Student: What stands out at this site is a glutamate surrounded by arginines and lysines. The target is the protein component of Leptospira ribonuclease P, and the binder is a nanobody.

Target sequence: MEETLKSRKEIQSLFKIGKRISHFPIVLVYLPNPLSKNRFVYCTERGIKTAVQRNRIKRKLRAVIREEEKNFPNGFDIAILAKREILDLDHEKLVKVLVSLINRIR

Starting nanobody: QVQLQESGGGLVQPGGSLRLSCAASGYTLSDYSMNWVRQAPGEGREWVSGIDGGSGSTYYADSVKGRFTIARDNVKNTLYLLMDSLKSDDTAVYYCARDEFDTRRIELFQYWGQGTQVTVSS

Here is the predicted structure of the unmutated complex.
């Protein structure tokens, strides 16, 4: 089950020292944690002006993350940084992008 | 197309002042957090100052706090860095950059200007 990273201090640490990988239109920043489970934070591009669009992007990402949960290595804090172009991807294309990134987490 | 273009660098004596400009095109400057980053000869890039999109809240590295002021002009779509009390340690190429995700992490800034040289020497 997906768990949300909520601590501002831990999110700041993740952004400061986490490893970065990208596959347009997604950037992942990830860092090992001392837990046996993954925690996620979803960040949308600043220039997306409406809450409706931001929430739609996050919902699309959560759906795929839940589907692919068993394919993630465990024990990471993961920030998913999403550009507005996520709104233009159907589910299958989004899955392909995220799977490519998942396979690169080390 | 998003473009950022810096200007206003030059040679100045210690204690002097400069105003750097960063003209933005292809987007509305206030929609994104904007930052100044500098790189001294032989050094890595150092974050200098930032201004939040929308709110306009400003932030400064300890090394420049009290001496530098970041500002923006939304009519001209231009970011500024007002530099006072300049020291030799301020010698660097200065870049403006757009922070897509409000991370303040230089490695995640995706649009950069070409840089403008600031040289502080006696």
């Amino acid at each position: 089950m997906e768990e949300t990273l909520k601590s501002r201090k831990e999110i700041q640490s993740l952004f400061k020292i986490g490893k970065r990988i990208s596959h347009f239109p997604i950037v992942l920043v990830y860092l090992p944690n001392p837990l046996s489970k993954n925690r996620f934070v979803y960040c949308t591009e600043r220039g997306i002006k409406t809450a409706v669009q931001r929430n739609r992007i996050k919902r699309k990402l959560r759906a795929v993350i839940r589907e692919e949960e068993k394919n993630f290595p465990n024990g990471f804090d993961i920030a998913i940084l999403a550009k507005r172009e996520i709104l233009d991807l159907d589910h299958e294309k989004l899955v392909k992008v995220l799977v490519s990134l998942i396979n690169r987490i080390r | 197309q998003v473009q950022l273009q810096e200007s206003g660098g030059g040679l100045v004596q210690p204690g002097g002042s400069l105003r750097l400009s960063c003209a933005a095109s292809g987007y509305t400057l206030s929609d994104y957090s904007m930052n100044w980053v500098r790189q001294a000869p032989g050094e890595g890039r150092e974050w200098v100052s930032g201004i939040d999109g929308g709110s306009g809240s400003t932030y400064y590295a300890d090394s420049v706090k009290g001496r530098f002021t970041i500002a923006r002009d939304n009519v001209k779509n231009t970011l500024y860095l007002l530099m006072d009390s300049l020291k030799s340690d301020d010698t660097a190429v200065y870049y403006c950059a757009r922070d897509e995700f409000d991370t303040r992490r230089i490695e995640l800034f995706q649009y950069w200007g070409q840089g403008t040289q600031v040289t502080v020497s006696s």

How should I read the comparisons?

Tutor: Every structure and verdict reflects how a predictive model sees the interface, and none is a laboratory measurement. Numbering runs sequentially along each chain, without an antibody scheme, so your glutamate is target E45. Each design is built on, and compared with, the best so far, called the incumbent.

Student: The first design is D102N/L108H, in CDR3. Binder D102 forms a salt bridge with target R46, while L108 rests against target R20, V29 and L81. What happens?

Tutor: The pair is disfavored by the calculation, and no reliable pose emerges. Losing the charge or making a hydrophobic contact more polar could each be responsible.

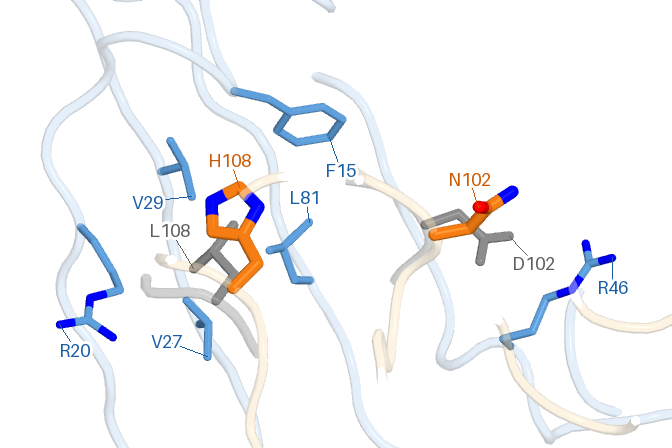
D102N/L108H overlaid on the earlier pose near target R20, V29, R46 and L81, with old side chains gray, new ones orange and target residues blue. The close-ups each come from a single predicted structure, whose polar contacts are dashed; a bond that most other predictions lack is treated as absent in the text.

Student: What about Y32K/D102Q? Besides changing R46's partner, it replaces a CDR1 tyrosine that hydrogen-bonds to target E45 and lies along E45, R46 and G47.

Tutor: It is a predicted loss, with the binder's placement uncertain. The ring, the acid or both may matter.

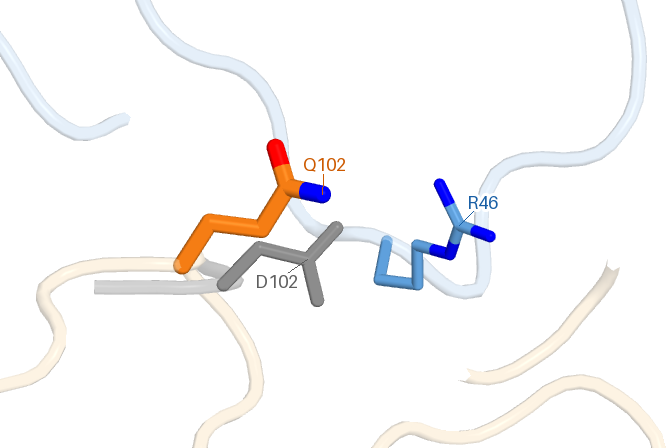
D102Q beside target R46, overlaid on the earlier pose.

Student: Binder F101 in CDR3 nestles against target T44, E45, L81 and A82. How does F101L fare?

Tutor: The calculation disfavors it and settles on no dependable pose. Leucine is still hydrophobic, so the ring's size and flat shape probably count.

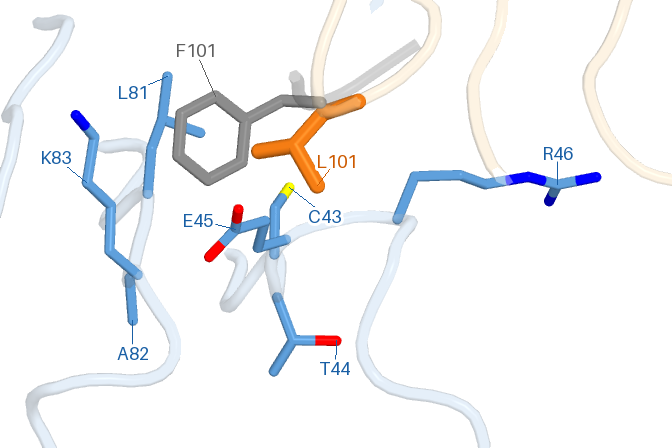
F101L overlaid on the earlier pose, among target T44, E45, L81 and A82.

Student: Next is R105Y/Q110K, in CDR3. Binder R105 touches target F15 and K16 and hydrogen-bonds to the backbone of F15 and G18. Binder Q110 hydrogen-bonds to target K83.

Tutor: The prediction is essentially unchanged, so the start remains the incumbent. In a shifted pose, Y105 hydrogen-bonds to target R8 and contacts I11, Q12 and F15. K110 finds no lasting partner, and binder Y32 loses its bond to target E45. Gains and losses may cancel.

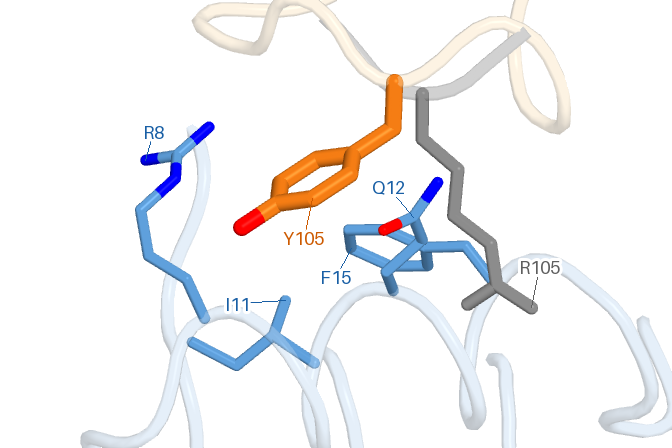
R105Y with target R8, I11, Q12 and F15, the old binder overlaid on the new pose.

Student: And E100D/L108M? Binder E100, in CDR3, shares a backbone hydrogen bond with target R46 but sits near the like-charged E45. L108 covers target R20, V29 and L81.

Tutor: A predicted gain makes this the incumbent. D100 keeps the backbone bond, still near E45, and adds a salt bridge to target K83. M108 touches R20 and V29. The bridge is a plausible cause, though this pair alone cannot assign credit.

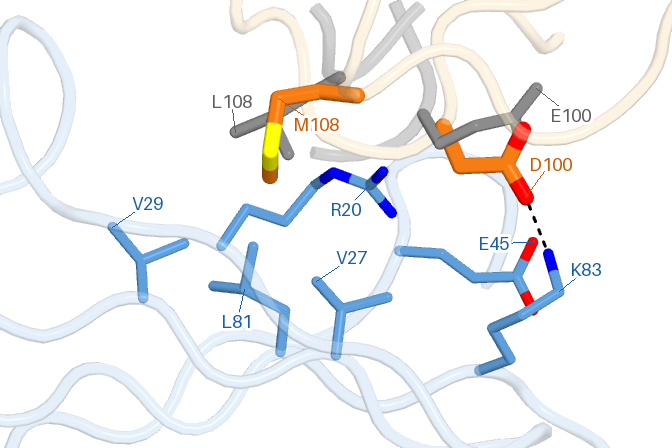
E100D/L108M with target R20, V29, E45 and K83.

Student: Then comes R105Y/M108F. R105 now leans on target K16 and bonds to the backbone of F15, K16 and G18, while M108 meets target R20 and V29.

Tutor: This design is disfavored. Y105 hydrogen-bonds to target Q12 and touches F15 and K16, and F108 also reaches target F15. The added packing may not repay the lost backbone bonds, but either mutation could be responsible.

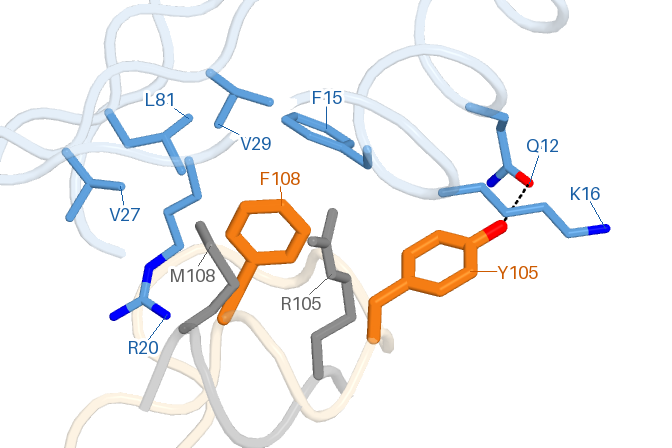
R105Y/M108F with target Q12, F15, K16, R20 and V29.

Student: What does D100N do? That aspartate bridges to target K83 but also lies close to E45.

Tutor: It brings a large predicted loss, leaving no trustworthy pose. Asparagine is similar in size but neutral, suggesting that attraction to K83 outweighs repulsion from E45.

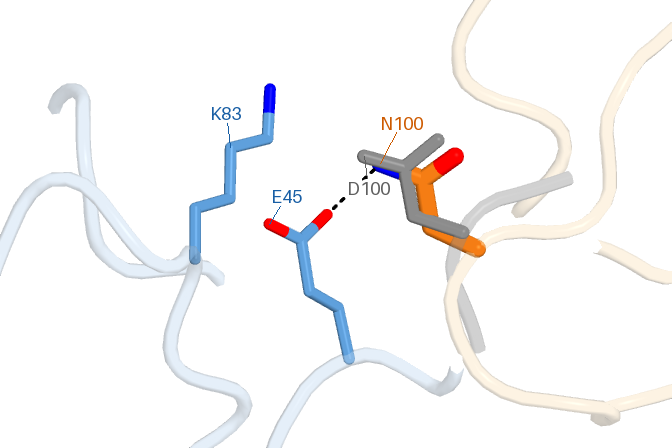
D100N with target E45 and K83.

Student: How about M108Y, at the methionine lying against target R20 and V29?

Tutor: The calculation favors it, and it becomes the incumbent. Y108 keeps those contacts, adds target F15 and L81, and hydrogen-bonds to F15's backbone, although binder R105 gives up its backbone bonds. The ring probably fills the patch while the hydroxyl anchors its edge.

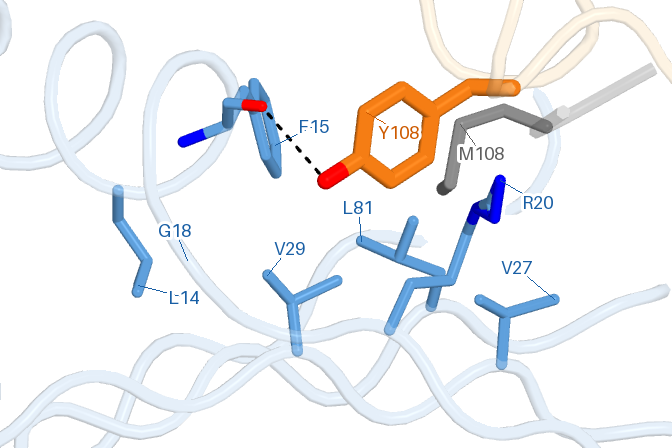
M108Y with target F15, R20, V29 and L81.

Student: Binder R105 still rests on target F15 and K16. What follows from R105E?

Tutor: A predicted loss. E105 retains both contacts and hydrogen-bonds to target Q12, so the contacts do not explain the result.

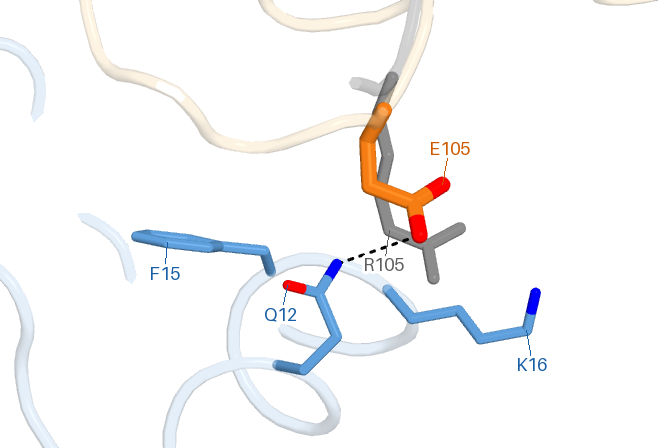
R105E with target Q12, F15 and K16.

Student: D100E puts glutamate back where aspartate pairs with target K83. How does it compare?

Tutor: It is strongly disfavored by the calculation. The backbone bond to target R46 survives, but the salt bridge disappears, with binder Q110 hydrogen-bonding to K83 instead. The shorter acid apparently positions its charge better.

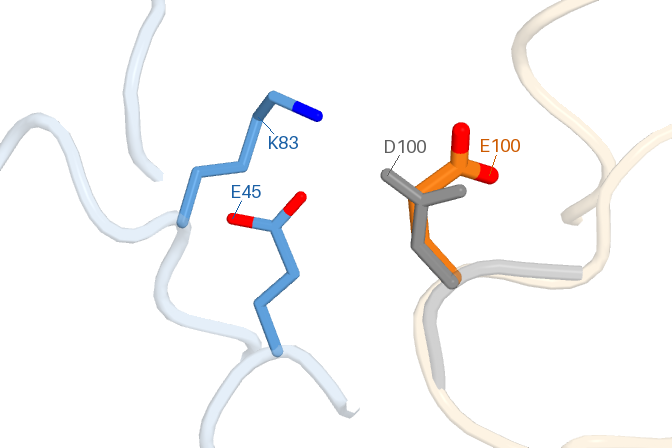
D100E with target E45 and K83.

Student: Binder S33 in CDR1 only grazes target R46. What about S33D?

Tutor: The predicted loss is large, and the pose is unresolved. An acid near arginine sounds attractive, but it might crowd the interface or repel the binder's own acids. The contacts cannot tell us.

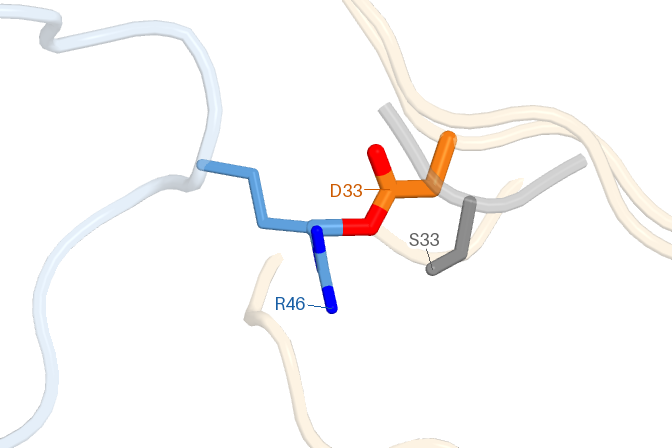
S33D beside target R46.

Student: And Y32L? In the incumbent, that tyrosine hydrogen-bonds to target E45 and R84 and lies against E45 and G47.

Tutor: The calculation heavily disfavors it and cannot place the binder reliably. Leucine lacks both the hydroxyl and the flat ring, which likely explains the cost.

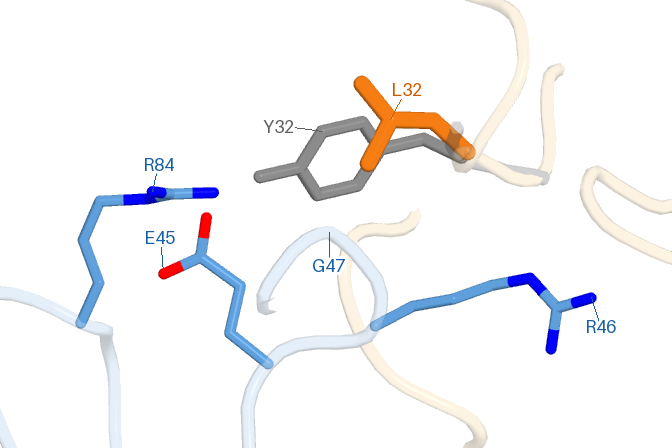
Y32L overlaid on the earlier pose, near target E45, G47 and R84.

Student: Binder R98, in CDR3, forms a salt bridge with target E45 but sits near the positive K83. What does R98N give?

Tutor: It gives a large predicted loss, without a convincing pose. Pairing with E45 seems to matter more than easing repulsion from K83.

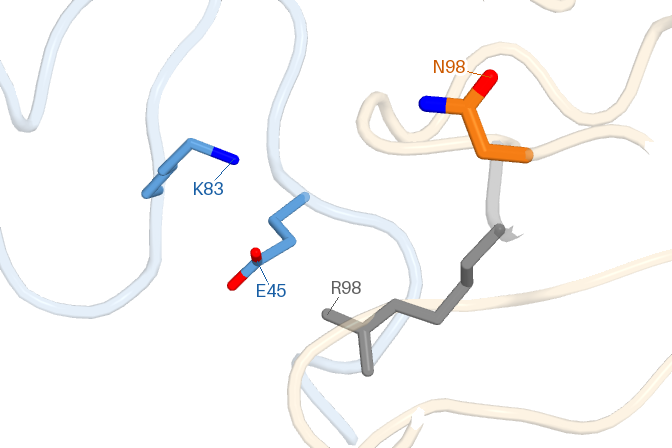
R98N with target E45 and K83.

Student: Consider Y32D/Y108F. Y32 bonds to target E45 and R84, while Y108 covers the patch around target V29 and bonds to F15's backbone.

Tutor: Together they are strongly disfavored, and no pose is credible. Both hydroxyls vanish, and D32 could repel E45, but the effects cannot be separated.

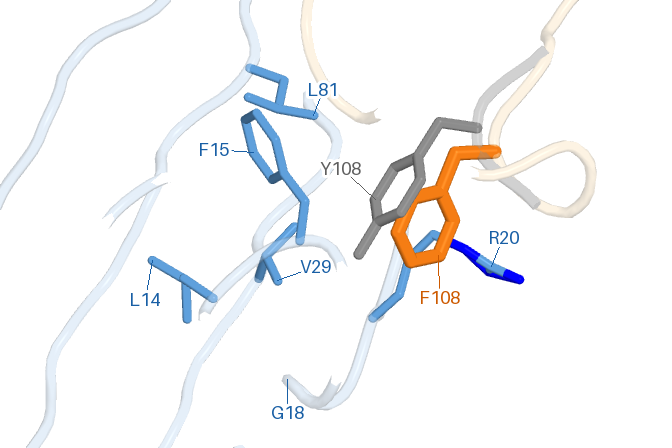
Y108F overlaid on the earlier pose, near target F15, R20, V29 and L81.

Student: Binder T103 in CDR3 touches target F15. How does T103I do?

Tutor: It is favored by the calculation and takes over as incumbent. I103 contacts both F15 and target L81, and binder E107 settles against target R20, though binder G53 loses its backbone bond to target R46. A larger, nonpolar side chain probably suits this hydrophobic surface.

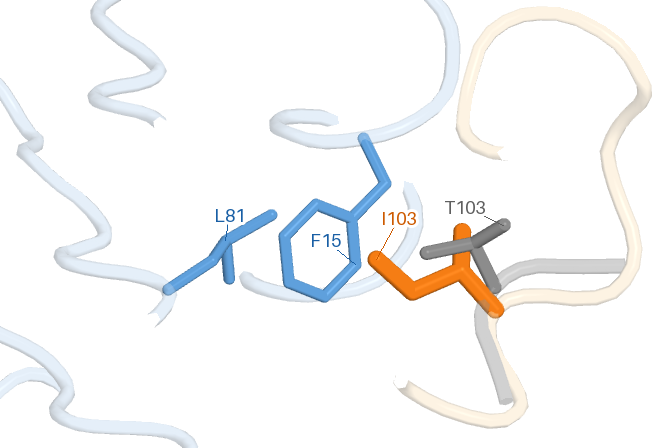
T103I with target F15 and L81.

Student: What of D31A/F101S? D31 in CDR1 forms a salt bridge with target K49, and F101 still sits against target T44, E45, L81 and A82.

Tutor: That is a large predicted loss. The binder adopts a different pose, where A31 has no stable contact and S101 merely brushes target V27 and L81. The F101L result makes the missing ring a suspect, but D31's share is unknown.

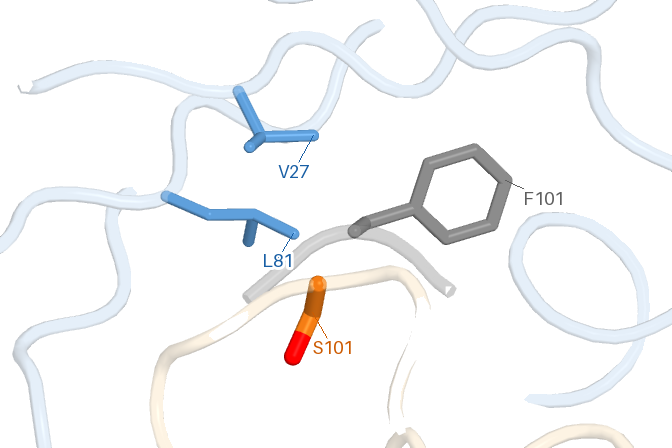
F101S with target V27 and L81, the old binder overlaid on the new pose.

Student: Which design comes out best overall?

Tutor: The one carrying E100D/T103I/L108Y. It is a large predicted gain over the start, with a confidently modelled interface.

Its sequence: QVQLQESGGGLVQPGGSLRLSCAASGYTLSDYSMNWVRQAPGEGREWVSGIDGGSGSTYYADSVKGRFTIARDNVKNTLYLLMDSLKSDDTAVYYCARDDFDIRRIEYFQYWGQGTQVTVSS

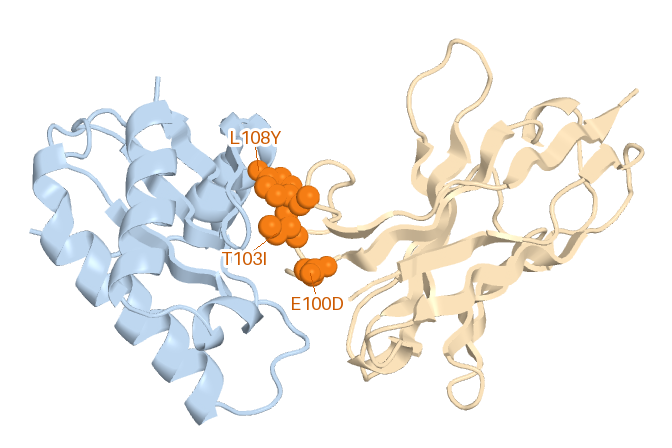
The whole final complex, with the target pale blue, the binder pale orange and the E100D/T103I/L108Y side chains as orange spheres.

Student: So what does this target want from a binder?

Tutor: The predictions favor precisely placed charges beside a well-covered hydrophobic patch. Around target E45, they favor binder R98 as its salt-bridge partner, Y32 as a hydrogen-bonding ring, F101 for packing, and the short acid D100 reaching target K83. Binder D31 and D102 pair with target K49 and R46, though neither is changed alone. On the patch formed by target F15, V29 and L81, the preference is for isoleucine at binder position 103 and tyrosine at 108.

In the binder, the predictions argue against neutralizing R98, neutralizing or lengthening D100, removing the rings at 32 and 101, and adding acids at 33 or 105, even with basic target residues nearby.